Antibody Fv designs against an ASCH domain-containing protein from Nocardioides

Target sequence: MSDTESLVAAFWEVAKRRARLSSLPGYFGPSALESLAPPAWSFGDSADGEALLTELLASGSLTSEVPLSDYTDADEALPETGTLGILLDGAGAPVALVVTDEVQVSTAAAGETVSETLRVVYRA

Starting Fv, with the heavy and light chains each numbered sequentially: VH: EVQLQESGTELVKPGASVKISCKASGYNIASGAMHWVKQRPEQGLEWIGYIFLKVDKIKYNEKFKVKATLTADQSSSTAYMQLNSLTSEDSAVYFCKRPSPRRLYLEYWGQGTTLTVSS VL: DIELTQSPSSLSASLGGKVTITCKASQDVSRSFGWYQHKPGKGPRLLIHYASKLQPGIPSRFRGSGSGRDYSFSISNLEGGDIATYYCLQHSKGYTFGGGTKLEIK

The predicted pose of the binder on its target:
């Protein structure tokens, strides 16, 4: 049973038209006609992930900072500027199309950090 | 690497209060939630609440809303939990926990603080 | 409040065997559900999130499944290092742990 995958596909069909991807500031990916759905993800399906989601949706933009070690401990690549994501709520329902506006790696007192700025480009 | 160091074992009398600390290294504690979890051998694990400075949120399990007060000090990189009006039911191991504030699904846990409330 | 009923409360199994632990929620938690391993002297360790997705570095012999109110967790090819207490967790509405399952290997 893949309710999330069906919801993501339906969301993407609308979002790619409404977002006008070929003219979207800060987007560096392929045209909407040939694009596969971007990865769908959430801040987690818990109350603290919901707090980040609420903040992003309310302000239209969110910059988050995590230690670089979070990415290396998870064996995950850093996010890339200009890429899209389909943001899910805690129930797995798509709620926004976002673009990564900026990724910075910097040194702070606590060590190296990764700062990622997300921008909402379409909301359901 | 993120590490969470909790305060040591606490022995307190009924009716008193205690403040348990969780010092973070390798991590800006404002950038994500800090959760607290109670563990008793026969009752297992119970979630107490979280504090998330970046989004100015503190959330409590209703069961603990009067018992516990969560605070954090970013300059010392330390989260705190104060437990009030202690009874024998509060004797437990208390863990702090940091999930990743990102879709990485990581969690880091403190070593636990053993609290004993004895008459 | 959502309650989790975790079964069994204890298990004994042989090296190389398989065990299954179940957890039933009092209401639908929509796969906002995880499984933890807890060994004495250490903090709990998240093994599985979103009902079935393994954490990085967790071997595929650990497996989770389920939806709605009914969730299960299994460990295949049991090793001595698997001796621990295992907890389910829902985080759809607040946070609730199951009662735990103590696993012993003989």
């Amino acid at each position: 049973m893949s309710d999330t995958e069906s919801l993501v596909a339906a969301f993407w069909e609308v979002a790619k038209r409404r977002a006008r991807l070929s003219s979207l500031p800060g987007y560096f990916g392929p045209s909407a006609l040939e694009s596969l759905a971007p990865p769908a993800w959430s801040f987690g399906d818990s109350a603290d992930g919901e707090a980040l989601l609420t903040e992003l949706l309310a302000s239209g933009s969110l910059t988050s900072e995590v230690p670089l070690s979070d990415y290396t401990d998870a064996d995950e690549a850093l996010p890339e500027t200009g890429t899209l994501g389909i943001l899910l709520d805690g129930a797995g329902a798509p709620v926004a199309l976002v673009v990564t506006d900026e990724v910075q790696v910097s040194t702070a007192a606590a060590g190296e950090t990764v700062s990622e700025t997300l921008r909402v480009v379409y909301r359901a | 690497e993120v590490q969470l160091q909790e305060s040591g074992t606490e022995l307190v009398k009924p009716g008193a209060s205690v403040k348990i600390s969780c010092k973070a290294s390798g991590y800006n504690i404002a950038s994500g939630a800090m959760h607290w979890v109670k563990q008793r051998p026969e009752q297992g694990l119970e979630w107490i609440g979280y504090i998330f400075l970046k989004v100015d949120k503190i959330k409590y399990n209703e069961k603990f809303k009067v018992k516990a007060t969560l605070t954090a000090d970013q300059s010392s990189s330390t989260a705190y939990m104060q437990l009030n009006s202690l009874t024998s039911e509060d004797s437990a191991v208390y863990f702090c926990k940091r999930p990743s504030p990102r879709r990485l699904y990581l969690e880091y846990w403190g070593q636990g603080t053993t609290l004993t409330v004895s008459s | 409040d959502i309650e989790l009923t975790q079964s069994p409360s204890s298990l004994s199994a042989s090296l190389g065997g398989k065990v299954t632990i179940t957890c039933k929620a009092s209401q639908d938690v929509s796969r906002s559900f995880g499984w933890y391993q807890h060994k004495p002297g250490k903090g709990p360790r998240l093994l599985i999130h979103y009902a079935s997705k393994l954490q990085p570095g967790i071997p595929s012999r650990f497996r989770g499944s389920g939806s709605g109110r009914d969730y299960s967790f299994s460990i295949s090819n049991l090793e001595g290092g698997d001796i621990a207490t295992y907890y389910c967790l829902q985080h759809s509405k607040g946070y609730t742990f199951g009662g735990g399952t103590k696993l012993e290997i003989k």

All structures and binding changes described here were predicted by a computational model, and none was measured.

Design 1. The change was light H91G, in CDR-L3. The histidine had hydrogen-bonded to the side chain and backbone of target Asp45 and packed against Asp45 and Ser46. Predicted binding was stronger than for the starting Fv, and this design became the parent sequence. Gly91 formed backbone-to-backbone hydrogen bonds with target Ser46 and Ala47, while light Ser30 gained contact with target Ala91. Removing the ring probably let the two main chains approach closely enough to pair.

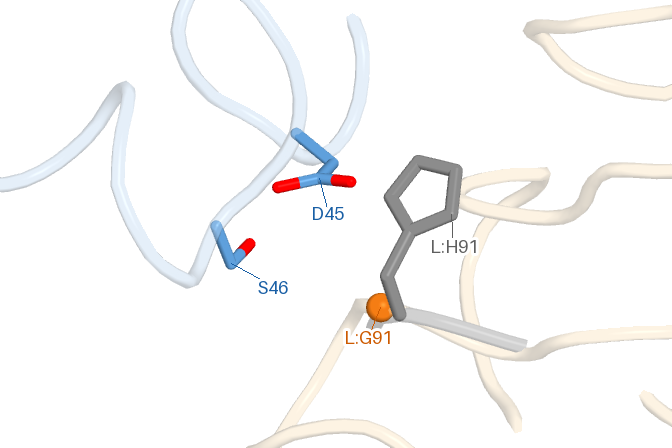
Light H91G beside target Asp45 and Ser46, with the old side chain in gray, the new residue in orange and target residues in blue. Only one of the repeated predictions is pictured each time, with dashes for its possible hydrogen bonds; a bond that most other predictions lack is treated as absent in the text.

Design 2. Heavy L104A shortened a CDR-H3 leucine that had lain against target Asp70, Tyr71, Ala74 and Glu76, on and just beyond a helix. It scored far below the parent sequence. The model could not place this variant with confidence, so its contacts were unknown. A methyl group was probably too small to cover the patch that leucine had filled.

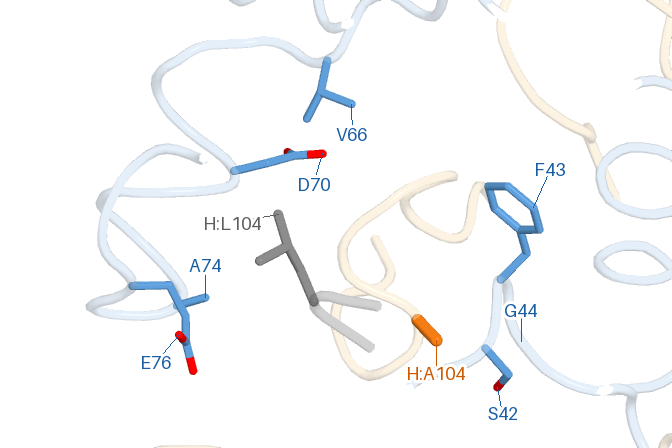
Heavy L104A laid onto the parent pose, near target Phe43, Val66, Asp70, Ala74 and Glu76.

Design 3. Heavy L106Y enlarged another CDR-H3 leucine, which had packed against target Asp70, Asp73 and Ala74 on the same helix. The change was predicted to weaken binding greatly. Again no reliable binding arrangement emerged. The longer, rigid tyrosine may not have fitted where the loop ran close to the helix.

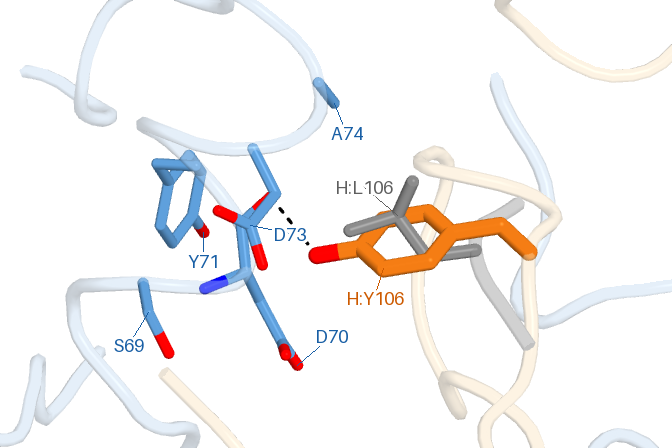
Heavy L106Y with target Ser69, Asp70, Tyr71, Asp73 and Ala74.

Design 4. Heavy L104V put a shorter, beta-branched side chain in place of the leucine on target Asp70, Tyr71, Ala74 and Glu76. The result was a much poorer predicted binder than the parent sequence. Val104 left that patch and touched target Gly44. Heavy Arg103 moved from target Trp41 to Glu76, and heavy Leu106 lost target Asp73. Valine apparently lacked the reach to hold the loop in its earlier position, and contacts gained elsewhere did not compensate.

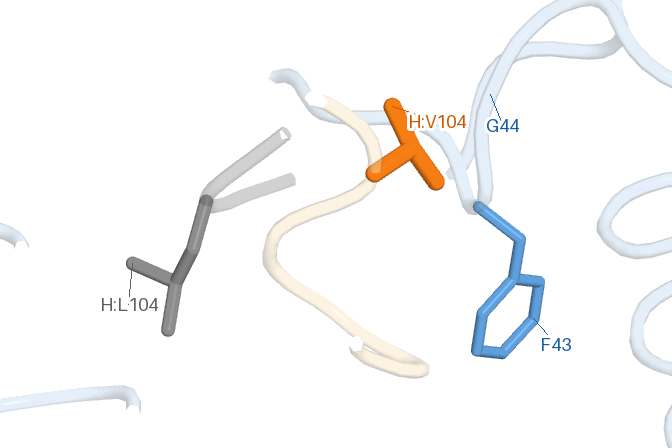
Heavy L104V near target Phe43 and Gly44, with the parent laid onto the new pose.

Design 5. Heavy Y108Q replaced a CDR-H3 tyrosine that had hydrogen-bonded to target Asp70 and Asp73. It scored about level with the parent sequence and was not kept. Gln108 made no lasting contact with the target. Elsewhere, heavy Phe52, Pro101 and Arg102 gained packing, while heavy Ala33, Tyr50 and Arg103 lost some. Either the tyrosine's hydrogen bonds contributed little in this setting or the rearrangement offset their loss.

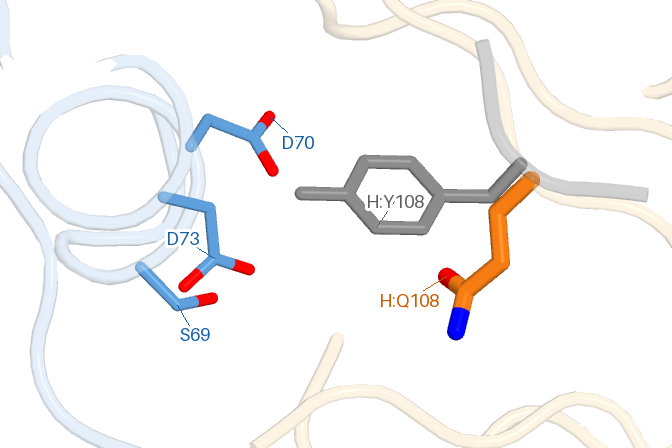
Heavy Y108Q with target Ser69, Asp70 and Asp73.

Design 6. Heavy L104I exchanged the leucine on target Asp70, Tyr71, Ala74 and Glu76 for its isomer. This design was expected to be a weaker binder than the parent sequence. Ile104 kept Asp70 and Tyr71 but missed Ala74 and Glu76, and light Gly91 lost its backbone bond to target Ala47. The penalty was milder than with alanine or valine, suggesting that in this pose both size and branching governed how well the patch was covered.

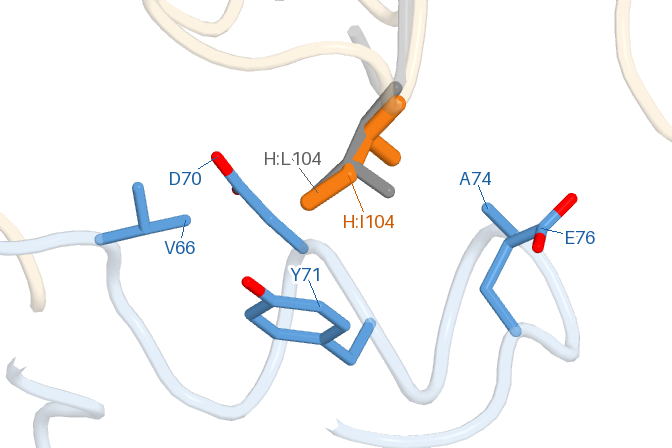
Heavy L104I with target Val66, Asp70, Tyr71, Ala74 and Glu76.

Design 7. Heavy S31R altered a CDR-H1 serine that had packed against target Glu65 and hydrogen-bonded to its strand backbone. Predicted binding was far weaker than for the parent sequence. Arg31 rested on target Thr63 and formed no salt bridge with Glu65. Heavy Tyr27 lost target Pro67, and heavy Lys54 lost its bond to the Thr63 backbone. The long side chain probably disturbed a close fit along the strand, despite the favorable charge nearby.

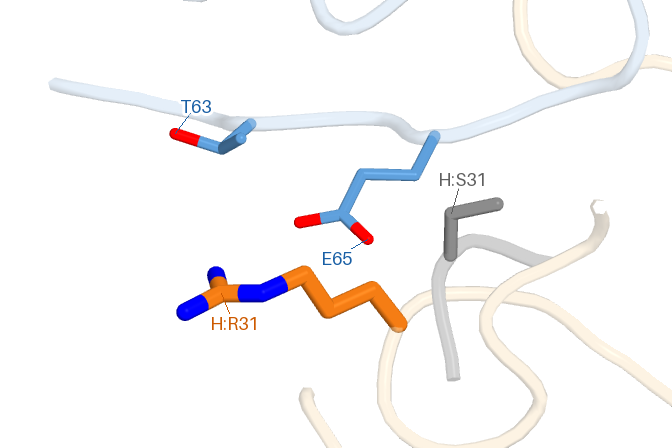
Heavy S31R near target Thr63 and Glu65, with the parent laid onto the new pose.

Design 8. Heavy P99R replaced a CDR-H3 proline that had only grazed target Asp48. Predicted binding was essentially unchanged, and the parent sequence stayed in place. Arg99 formed a salt bridge with target Asp45. The cost of stripping water from the charges, or of losing proline's rigidity, may have cancelled the benefit.

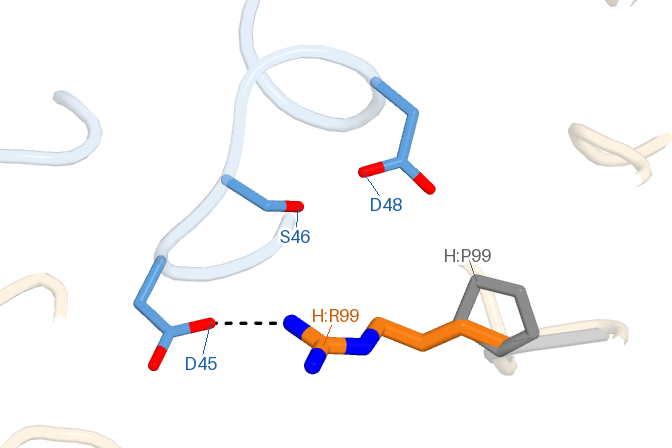
Heavy P99R with target Asp45, Ser46 and Asp48.

Design 9. Heavy R103F substituted an aromatic ring for the CDR-H3 arginine that had packed against target Trp41. It scored above the parent sequence and took its place, carrying light H91G forward as well. Phe103 occupied the patch of target Asp70, Tyr71, Ala74 and Glu76, and heavy Leu104 moved from there to target Asp48 and Leu52. Heavy Val55 and Ser100 gained packing, while heavy Ala33 and Tyr50 lost their packing on Asp48. The likely advantage was that the rearranged loop set hydrophobic side chains against two target helices at once.

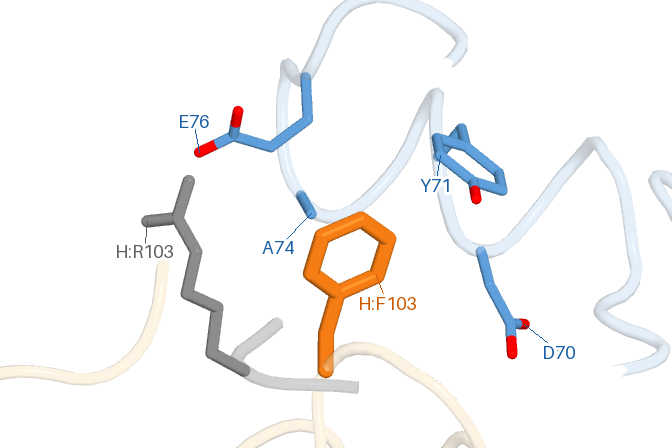
Heavy R103F near target Asp70, Tyr71, Ala74 and Glu76, with the parent laid onto the new pose.

Design 10. Heavy Y108T removed the tyrosine that, in the new parent sequence, hydrogen-bonded to target Asp70 and Asp73 and also packed on Asp70. The change was predicted to weaken binding. Thr108 had no persistent target contact, and heavy Val55 slipped off target Ala51 and Leu52. Glutamine had also lost contact here, yet without a penalty. The tyrosine may have mattered more after the loop rearranged, but the two substitutions had different parents, so the cause remained uncertain.

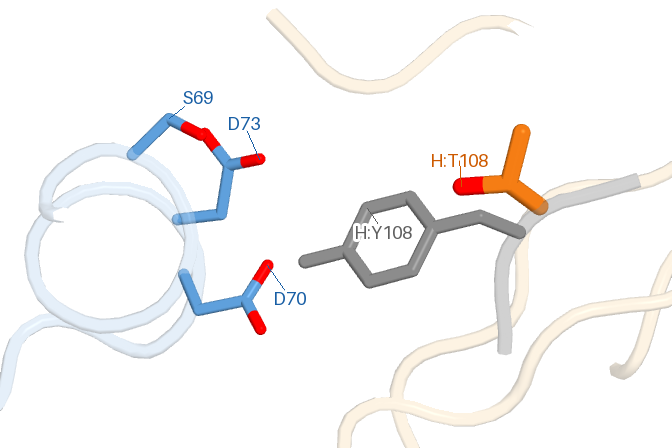
Heavy Y108T with target Ser69, Asp70 and Asp73.

Design 11. Heavy A33H enlarged a CDR-H1 alanine that had made only marginal contact with target Asp48. This was a poorer predicted binder than the parent sequence. His33 packed against target Asp48 and Leu52, but heavy Val55 lost target Ala51 and Leu52. The ring may have crowded a helix face already covered by heavy Phe52, Val55 and Leu104.

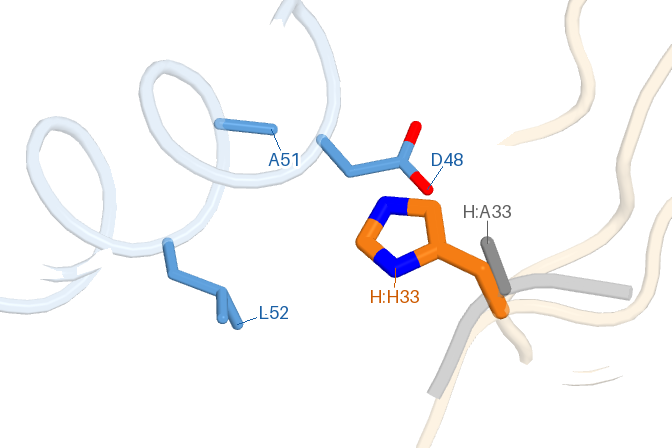
Heavy A33H with target Asp48, Ala51 and Leu52.

Design 12. Heavy Y50G removed a CDR-H2 side chain that by then only brushed target Ala47 and Asp48. It scored below the parent sequence. Gly50 had no stable contact with the target, and heavy Val55 lost target Ala51 and Leu52, although heavy Leu106 gained target Asp70. The tyrosine's slight direct contact did not explain the drop; it may have supported the shape of CDR-H2.

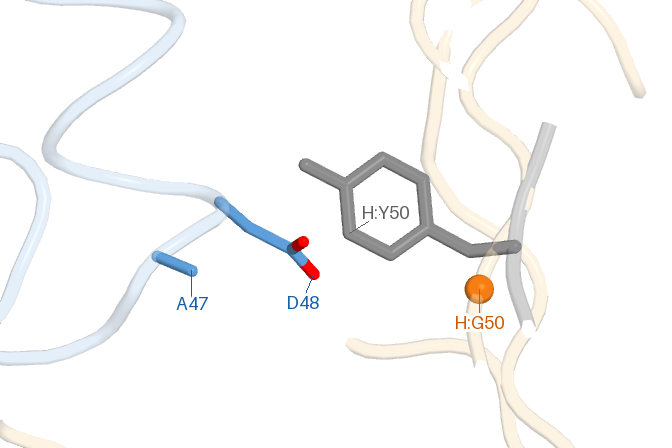
Heavy Y50G with target Ala47 and Asp48.

Design 13. Heavy L104Q placed a polar amide where the leucine now packed against target Asp48 and Leu52. Predicted binding was comparable to that of the parent sequence, which was retained. Gln104 packed on target Phe43 and Asp48 and hydrogen-bonded to Ser46 and the Gly49 backbone. Heavy Ala33 and Leu106 gained packing, while heavy Val55, Ser100 and Pro101 lost some. With heavy Phe103 covering the patch around target Tyr71, position 104 could apparently trade hydrophobic contact for hydrogen bonds.

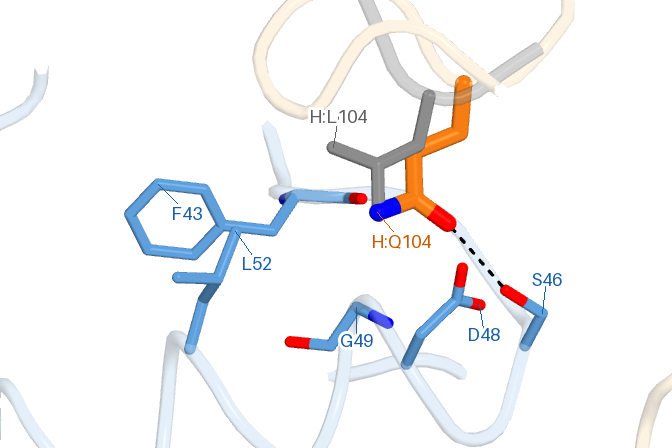
Heavy L104Q with target Phe43, Ser46, Asp48, Gly49 and Leu52.

Design 14. Light Y95Q replaced a CDR-L3 tyrosine that had packed on target Ser46 and Ala47 and hydrogen-bonded to the backbone of Ala47 and Asp48 and to the Asp48 side chain. It was expected to be a weaker binder than the parent sequence. Gln95 did not stay in contact with the target, and heavy Val55 and Leu104 both lost target Leu52. Glutamine probably could not reproduce a ring that packed at the start of the helix while holding its hydroxyl in bonding position.

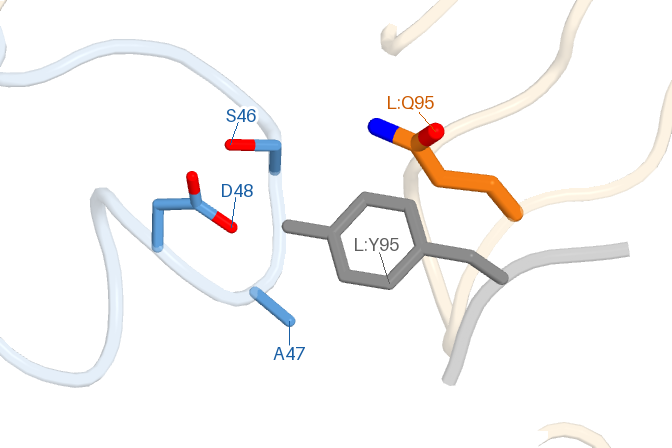
Light Y95Q with target Ser46, Ala47 and Asp48.

The best sequence was design 9, which combined light H91G with heavy R103F. It scored far above the starting Fv, and its predicted interface was of moderate confidence.

Final sequence: VH: EVQLQESGTELVKPGASVKISCKASGYNIASGAMHWVKQRPEQGLEWIGYIFLKVDKIKYNEKFKVKATLTADQSSSTAYMQLNSLTSEDSAVYFCKRPSPRFLYLEYWGQGTTLTVSS VL: DIELTQSPSSLSASLGGKVTITCKASQDVSRSFGWYQHKPGKGPRLLIHYASKLQPGIPSRFRGSGSGRDYSFSISNLEGGDIATYYCLQGSKGYTFGGGTKLEIK

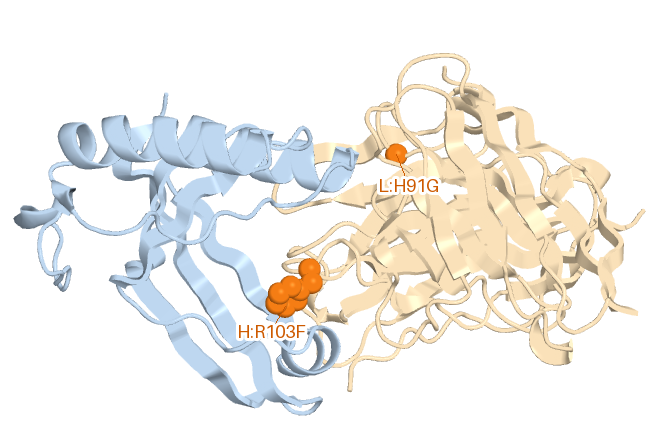
The whole final complex, with the target in pale blue, the binder in pale orange and the side chains that differ from the start as orange spheres.

The predictions favored a large hydrophobic side chain on the target patch of Asp70, Tyr71, Ala74 and Glu76, best supplied by heavy Phe103, with leucine rather than tyrosine at heavy 106 beside it. While heavy 104 covered that patch, smaller or beta-branched residues fared poorly; once it faced target Asp48, leucine and glutamine served about equally. At target Ser46 to Asp48, the model preferred glycine at light 91 for backbone pairing and tyrosine at light 95 for packing and hydrogen bonds. Along the strand at target Glu65, it favored the small heavy Ser31. Heavy Arg98 and Ser100, which bonded to target Asp70, and heavy His35, which bonded to target Asp48, also carried the interface but were never varied.

The predictions also favored keeping tyrosine at heavy 50 and, less clearly, at heavy 108. They argued against bulk at heavy 31 and 33, and against adding arginine simply because the target surface was acidic: it gave no gain at heavy 99 and a large predicted loss at heavy 31.